Tuning a nanobody against a Kosmotoga anti-sigma-factor antagonist

We began with a 125-residue nanobody that rested all three of its CDR loops against helices, strands and loops of an anti-sigma-factor antagonist from Kosmotoga. Every structure here was modeled, and every effect on binding is a prediction rather than a measurement.

The target was: MFSFKVVDEKFAIISVEERSRITGKIPAEFKKWFESKKLDTYKAVILDGRNIEFVDSMGIASFISLYKILSQKNIPFAVCGLNSEVRNLFKLLKLDKIFVMDCNSPEDFIKNLGDDSHD

The starting nanobody was: DVQLVESGGGLVQPGGSLRLSCAASGRPIRYRQTGWFRQAPGKAREFVVAINYLGNTNDAVSLEGRFTISRDNAKNTVYLQINSLRPEDTAVYYCASLSIFRNTPISPQGSVRYWGQGTLVTVSS

Here is the predicted structure of the unmutated complex.
Amino acid sequence: MFSFKVVDEKFAIISVEERSRITGKIPAEFKKWFESKKLDTYKAVILDGRNIEFVDSMGIASFISLYKILSQKNIPFAVCGLNSEVRNLFKLLKLDKIFVMDCNSPEDFIKNLGDDSHD
Amino acid sequence: DVQLVESGGGLVQPGGSLRLSCAASGRPIRYRQTGWFRQAPGKAREFVVAINYLGNTNDAVSLEGRFTISRDNAKNTVYLQINSLRPEDTAVYYCASLSIFRNTPISPQGSVRYWGQGTLVTVSS
């Protein structure tokens, strides 16, 4: 369901392997899964949302839980590639105030960040 | 690399207003924290206001909300609106690009990656 890769030893990219609705048991499974990955050791964490078709309130809570873990260490969280329906829901809930959601892909977000060699 | 060019400084009367611009090139500023600092003659460079990569702002409390930062991502430009200008606001104002990857206590020595050249604001009666 969820996969994880590391780019440049700095950036963790979370992917949804197949078209999915983030509902039912999936939010709790996602939370258990990301808690096992020590994501708070990376410079940024990006969720590739291109396969996300829908997110319910529990799915949103799981994304907020990930944000809260990352924010304790000032690690940016981005959710890229959201379809317009999910993106508009996130904007209605003001999630654009707490994580990046206007990127088309994780690669696009990373390219536009740049890399400060001293970090 | 990011290059920053400030503009909009000049001579203004007390109580007036001024808008400074900081044009960035190289990389998009919308994914970085950008701030304004100032340095009055004979004084250390001090923090004025910053905007983070999400658009949330943080200003120096002693400035009483007279300084407002904004960002235009399409123009890759950050602005500083200065209202109710006072003679003690006379300084060189610097735009600064801060690292997104650092713990963010804002200081000239610890958080700034790139400085602009500065623009002079003079407030005189």

Numbering runs sequentially along each chain, with no antibody scheme. In CDR1, Tyr31 lay against the target's Val100, Phe109, Asn112 and Leu113 and hydrogen-bonded to its Asp102. In CDR2, Leu54 covered target Ile98, Phe99 and Val100. In CDR3, Ile100 and Phe101 both met target Leu113. The binder's arginines supplied salt bridges, Arg30 to Asp102, and Arg32 and Arg113 to Asp116.

The first step was Pro108Asp + Val112Tyr + Arg113Asp, in CDR3. With these mutations, predicted binding appeared greatly enhanced, and this became the working design. Binder positions 108 and 112 made no lasting contact before or after, while 113 gave up its salt bridge. The pose shifted, bringing Arg30 against target Asn112, Asn56 against target Lys97 and Phe101 against target Pro76, at the cost of some packing by Tyr53 and Ile100. That reseating may explain the gain, but no single mutation can take the credit.

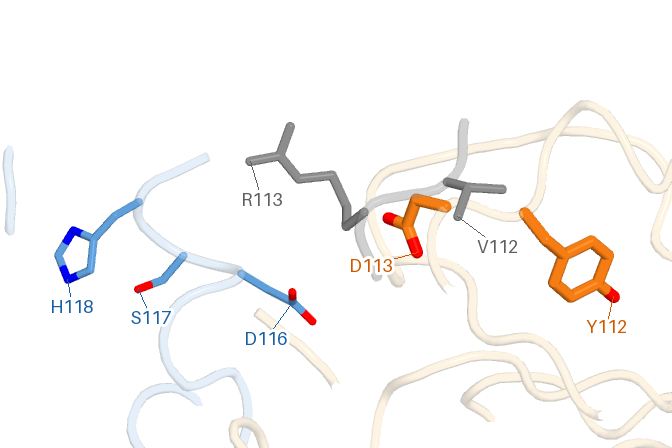
Arg113Asp and Val112Tyr near target Asp116, Ser117 and His118, with old side chains gray, new ones orange and target residues blue. Only one of the repeated predictions is pictured each time, with dashes for its possible hydrogen bonds; the description keeps to bonds found in a majority of the models.

Next came Ile100Leu, in CDR3, which made the nanobody far inferior to the working design in predicted binding. Isoleucine had rested on target Pro76 and Phe109. Leucine held neither, and the binder's Arg27 lost a salt bridge to Asp116. Since both side chains are hydrophobic and equal in size, the position of the branch probably mattered.

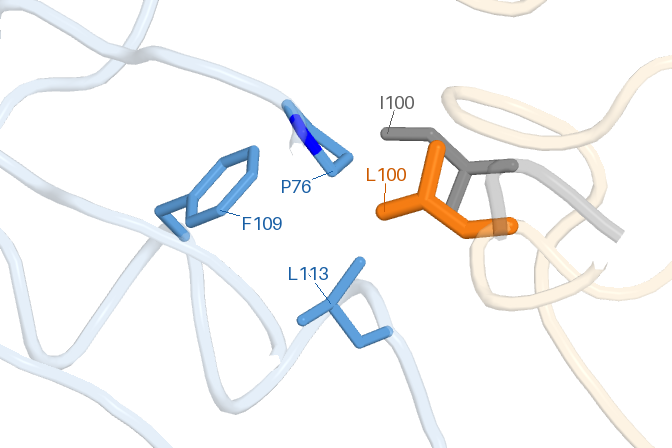
Ile100Leu beside target Pro76, Phe109 and Leu113.

When Pro28Glu, in CDR1, was modeled, the complex was strongly destabilized. Proline had leaned on target Asn112, and with glutamate the nanobody could not be placed reliably. Perhaps the loop needed the stiffness of the proline ring.

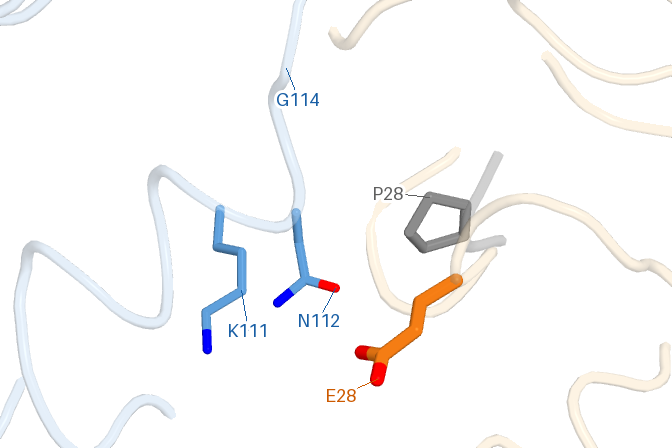
Pro28Glu beside target Lys111, Asn112 and Gly114.

For Thr34Val + Leu54Asn + Asp113Arg, one in each CDR, the computed change in binding was a large decrease. No dependable pose emerged. Of the original residues only Leu54 had engaged the target, so a polar amide on its hydrophobic patch is a plausible cause, though not an isolated one.

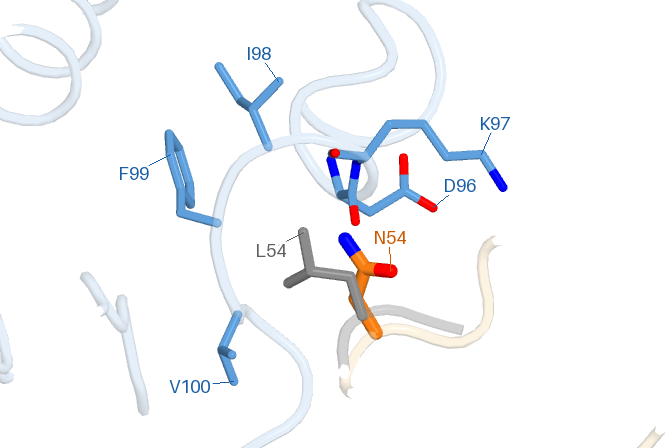
Leu54Asn, laid onto the earlier pose, with target Asp96 through Val100.

Then came Arg30Lys, in CDR1. Put simply, the nanobody was predicted to stick more tightly, and the mutation joined the working design. Arginine's salt bridge to target Asp102 gave way to a hydrogen bond from lysine to that residue's backbone. Contact with target Asn112 remained, and the binder's Pro28 now reached Gly114 too. The slimmer side chain may have let the loop settle closer.

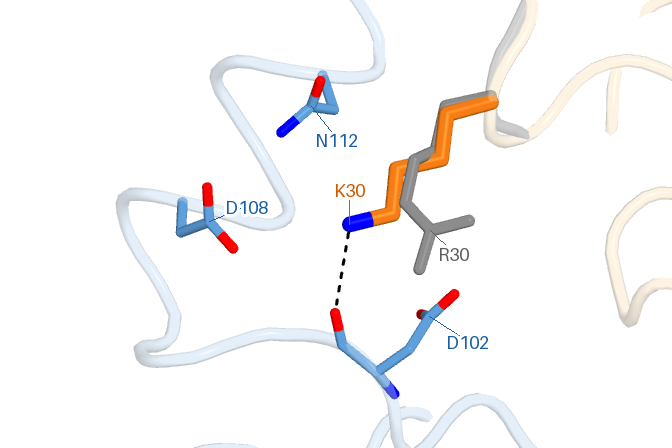
Arg30Lys with target Asp102, Asp108 and Asn112.

Incorporating Gln33Asp + Leu54Val + Gly55Glu, across CDR1 and CDR2, sharply reduced predicted affinity. Binder positions 33 and 55 had no stable contact in either form, while valine traded target Ile98 for Lys97. The pose moved, and although new contacts formed, Arg27 lost a salt bridge to target Asp119, Pro28 left Gly114, and Lys30 swapped its backbone bond for a salt bridge. This step alone could not divide the blame.

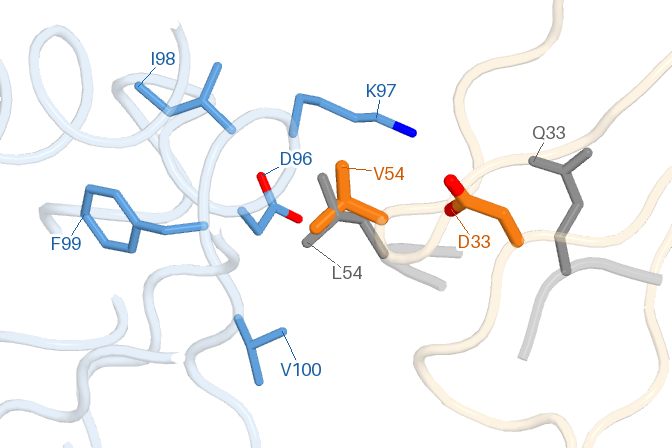
Leu54Val and Gln33Asp with target Asp96 through Val100.

In the presence of Gln33Asp + Asn58Glu + Asn103Ala, spanning all three loops, modeled binding appeared greatly diminished. Asn103 had touched and hydrogen-bonded to target Asn74, and alanine did neither. The other two positions stayed clear of the target, yet Pro28 again left Gly114 and Lys30 again lost its backbone bond. The missing amide was therefore only one possible cause.

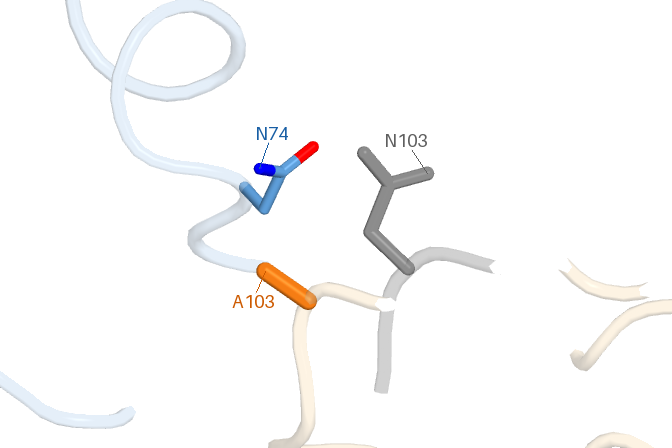
Asn103Ala beside target Asn74.

In terms of predicted binding, Phe101Leu in CDR3 left the nanobody far behind the working design. The ring had spanned target Lys43, Pro76, Leu113 and Asp116, whereas leucine reached only Lys43 and Leu113. Ile100 picked up target Leu113, but CDR1 lost contacts. This site seemed to call for a broad, flat side chain.

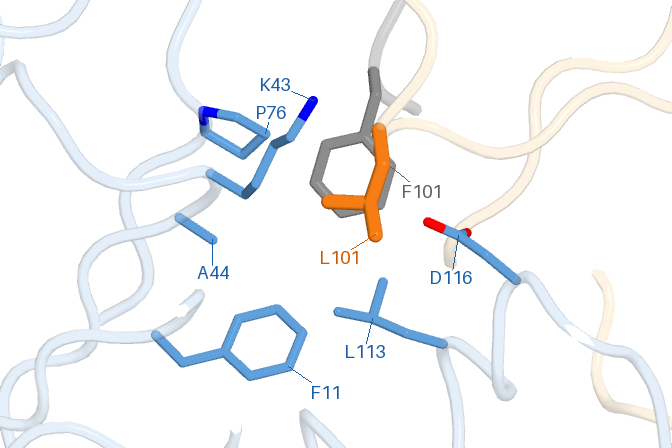
Phe101Leu among target Phe11, Lys43, Pro76, Leu113 and Asp116.

When Leu54Val was modeled alone in CDR2, the complex was destabilized. Valine kept target Val100 and touched Lys97 but let go of Ile98 and Phe99, presumably being too short to cover the patch. The loss was milder than with Gln33Asp + Gly55Glu alongside, suggesting that pair had added a cost.

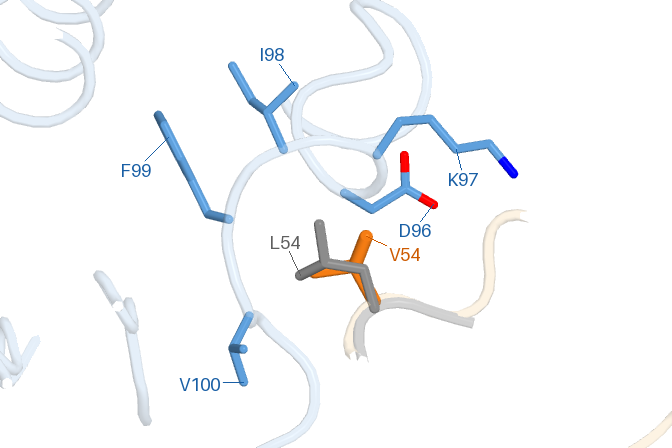
Leu54Val with target Lys97, Ile98, Phe99 and Val100.

For Arg27Tyr + Tyr53Phe + Phe101Ser, one per loop, the prediction was a steep fall in binding. Arg27 had lain along the target's acidic tail, bridging to Asp116 and Asp119, and Tyr53 had touched target Val100. The variant had no trustworthy pose. Losing a positive charge, a hydroxyl or the Phe101 ring could each have contributed.

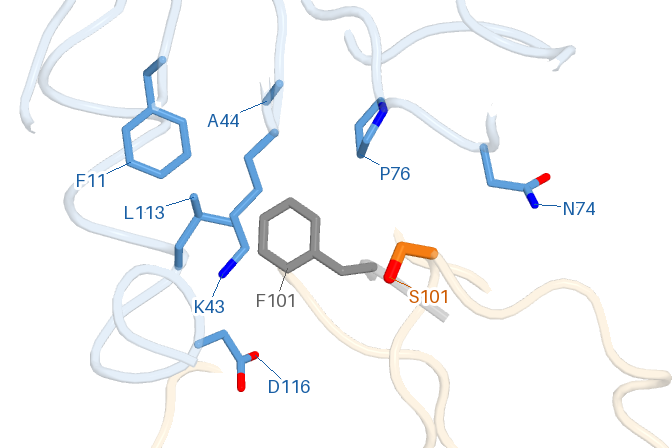
Phe101Ser, laid onto the earlier pose, among target Lys43, Pro76, Leu113 and Asp116.

With Arg27Ile + Tyr31His + Tyr53Met, in CDR1 and CDR2, the nanobody was expected to stick much less tightly. Again it could not be placed with confidence. The charge facing the acidic tail vanished along with two tyrosines that had shared target Val100, and their effects could not be separated.

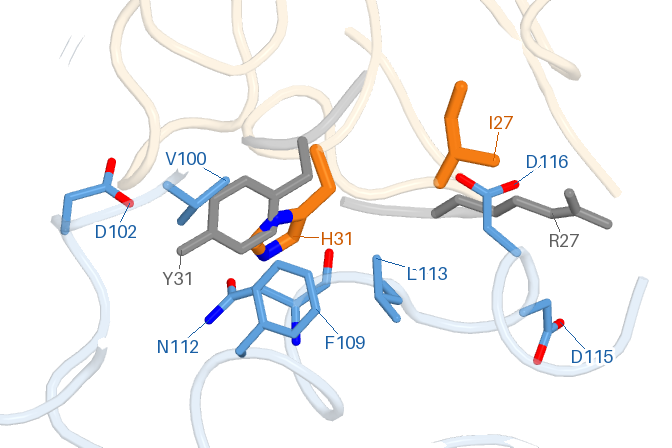
Tyr31His and Arg27Ile, laid onto the earlier pose, with target Val100, Asp102, Phe109, Asp115 and Asp116.

Introducing Asn58Glu alone, in CDR2, greatly reduced computed affinity. Neither side chain held the target, and the only contact lost was between the binder's Pro28 and Gly114, so the contacts hardly explain the drop. It did mean that the earlier loss involving Asn103Ala could not establish the worth of Asn103.

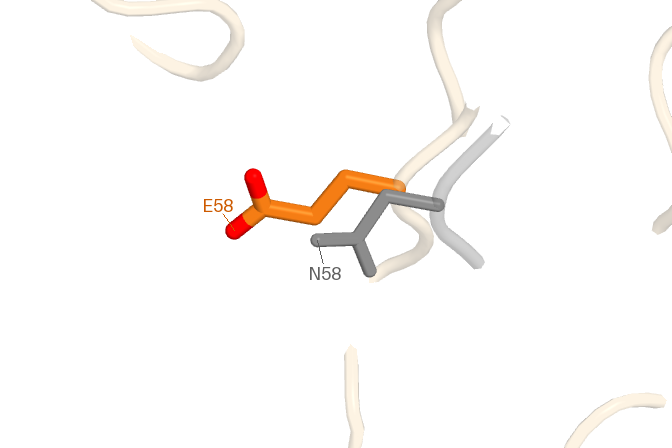
Asn58Glu, with no target residue near enough to draw.

With Pro28Asn in CDR1, predicted binding appeared much weaker. Asparagine hydrogen-bonded to target Asn112 but gave up proline's packing against Asn112 and Gly114. Despite gains elsewhere, neighboring Arg27 lost its bridge to Asp119, and Lys30 lost its backbone bond and packing. As with glutamate, the result suggested that proline held this loop in shape.

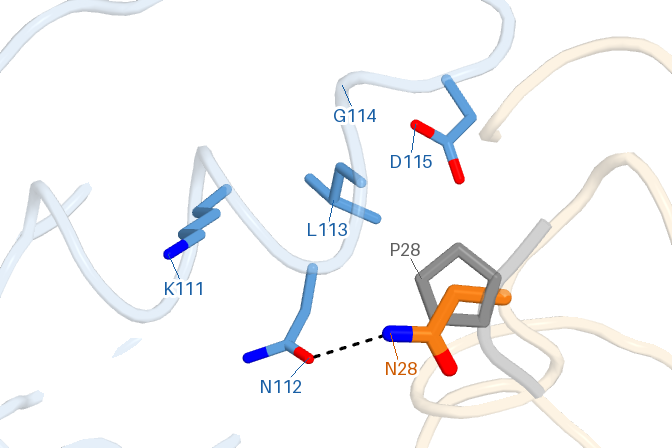
Pro28Asn with target Lys111 through Asp115.

Phe101Glu, in CDR3, made the nanobody far inferior to the working design in modeled binding. No reliable pose remained. A carboxylate would probably suit neither the nonpolar target Pro76 and Leu113 nor the negative Asp116, all of which the ring had touched.

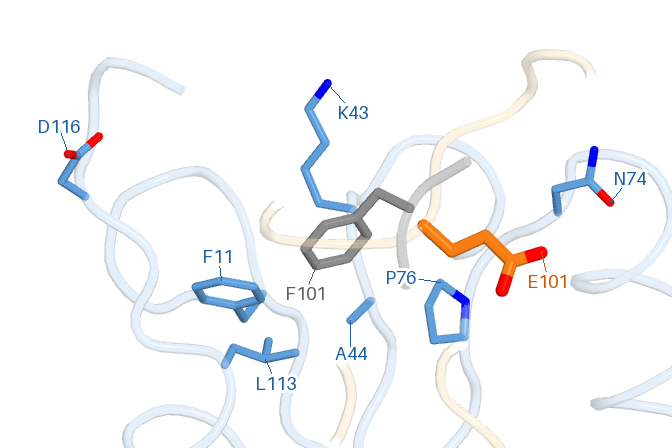
Phe101Glu among target Lys43, Pro76, Leu113 and Asp116.

When Tyr31Leu, in CDR1, was modeled, the complex became less stable. Leucine kept target Val100, Phe109, Asn112 and Leu113 but lost Asp102, hydrogen bond included. Lys30 gained a salt bridge to that aspartate, while the binder's Ile100 slipped off Phe109. Hydrophobic bulk apparently did only part of tyrosine's job.

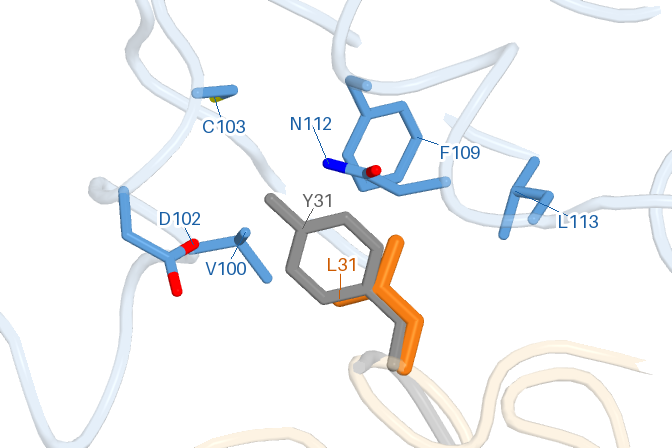
Tyr31Leu among target Val100, Asp102, Phe109, Asn112 and Leu113.

The best design overall thus carried Arg30Lys + Pro108Asp + Val112Tyr + Arg113Asp. It was predicted to bind far better than the start, with a confidently modeled interface.

Its sequence was: DVQLVESGGGLVQPGGSLRLSCAASGRPIKYRQTGWFRQAPGKAREFVVAINYLGNTNDAVSLEGRFTISRDNAKNTVYLQINSLRPEDTAVYYCASLSIFRNTPISDQGSYDYWGQGTLVTVSS

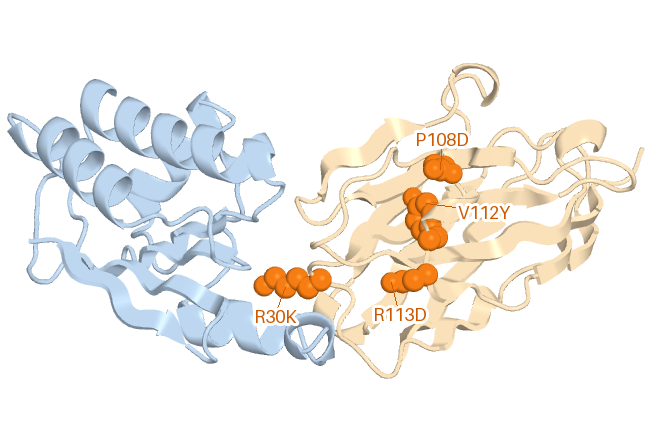
The whole final complex, target pale blue and binder pale orange, with side chains that differ from the start as orange spheres.

So what does this target want? The predictions favor a closely fitted hydrophobic center on the binder: leucine at 54 across target Ile98 to Val100, isoleucine at 100 against target Pro76 and Phe109, phenylalanine at 101 over target Pro76 and Leu113, and tyrosine at 31, which both packs and hydrogen-bonds to target Asp102. Around that center, they favor proline at 28, lysine over arginine at 30, and Asp108, Tyr112 and Asp113 as a set. Binder Arg27 and Arg32 paired with the acidic tail, though neither was tested alone.

The predictions argue against shrinking or rebranching the central side chains, putting an acid at 101, or replacing Pro28. They also disfavor glutamate at 58, a reminder that a position away from the target is not necessarily free to change.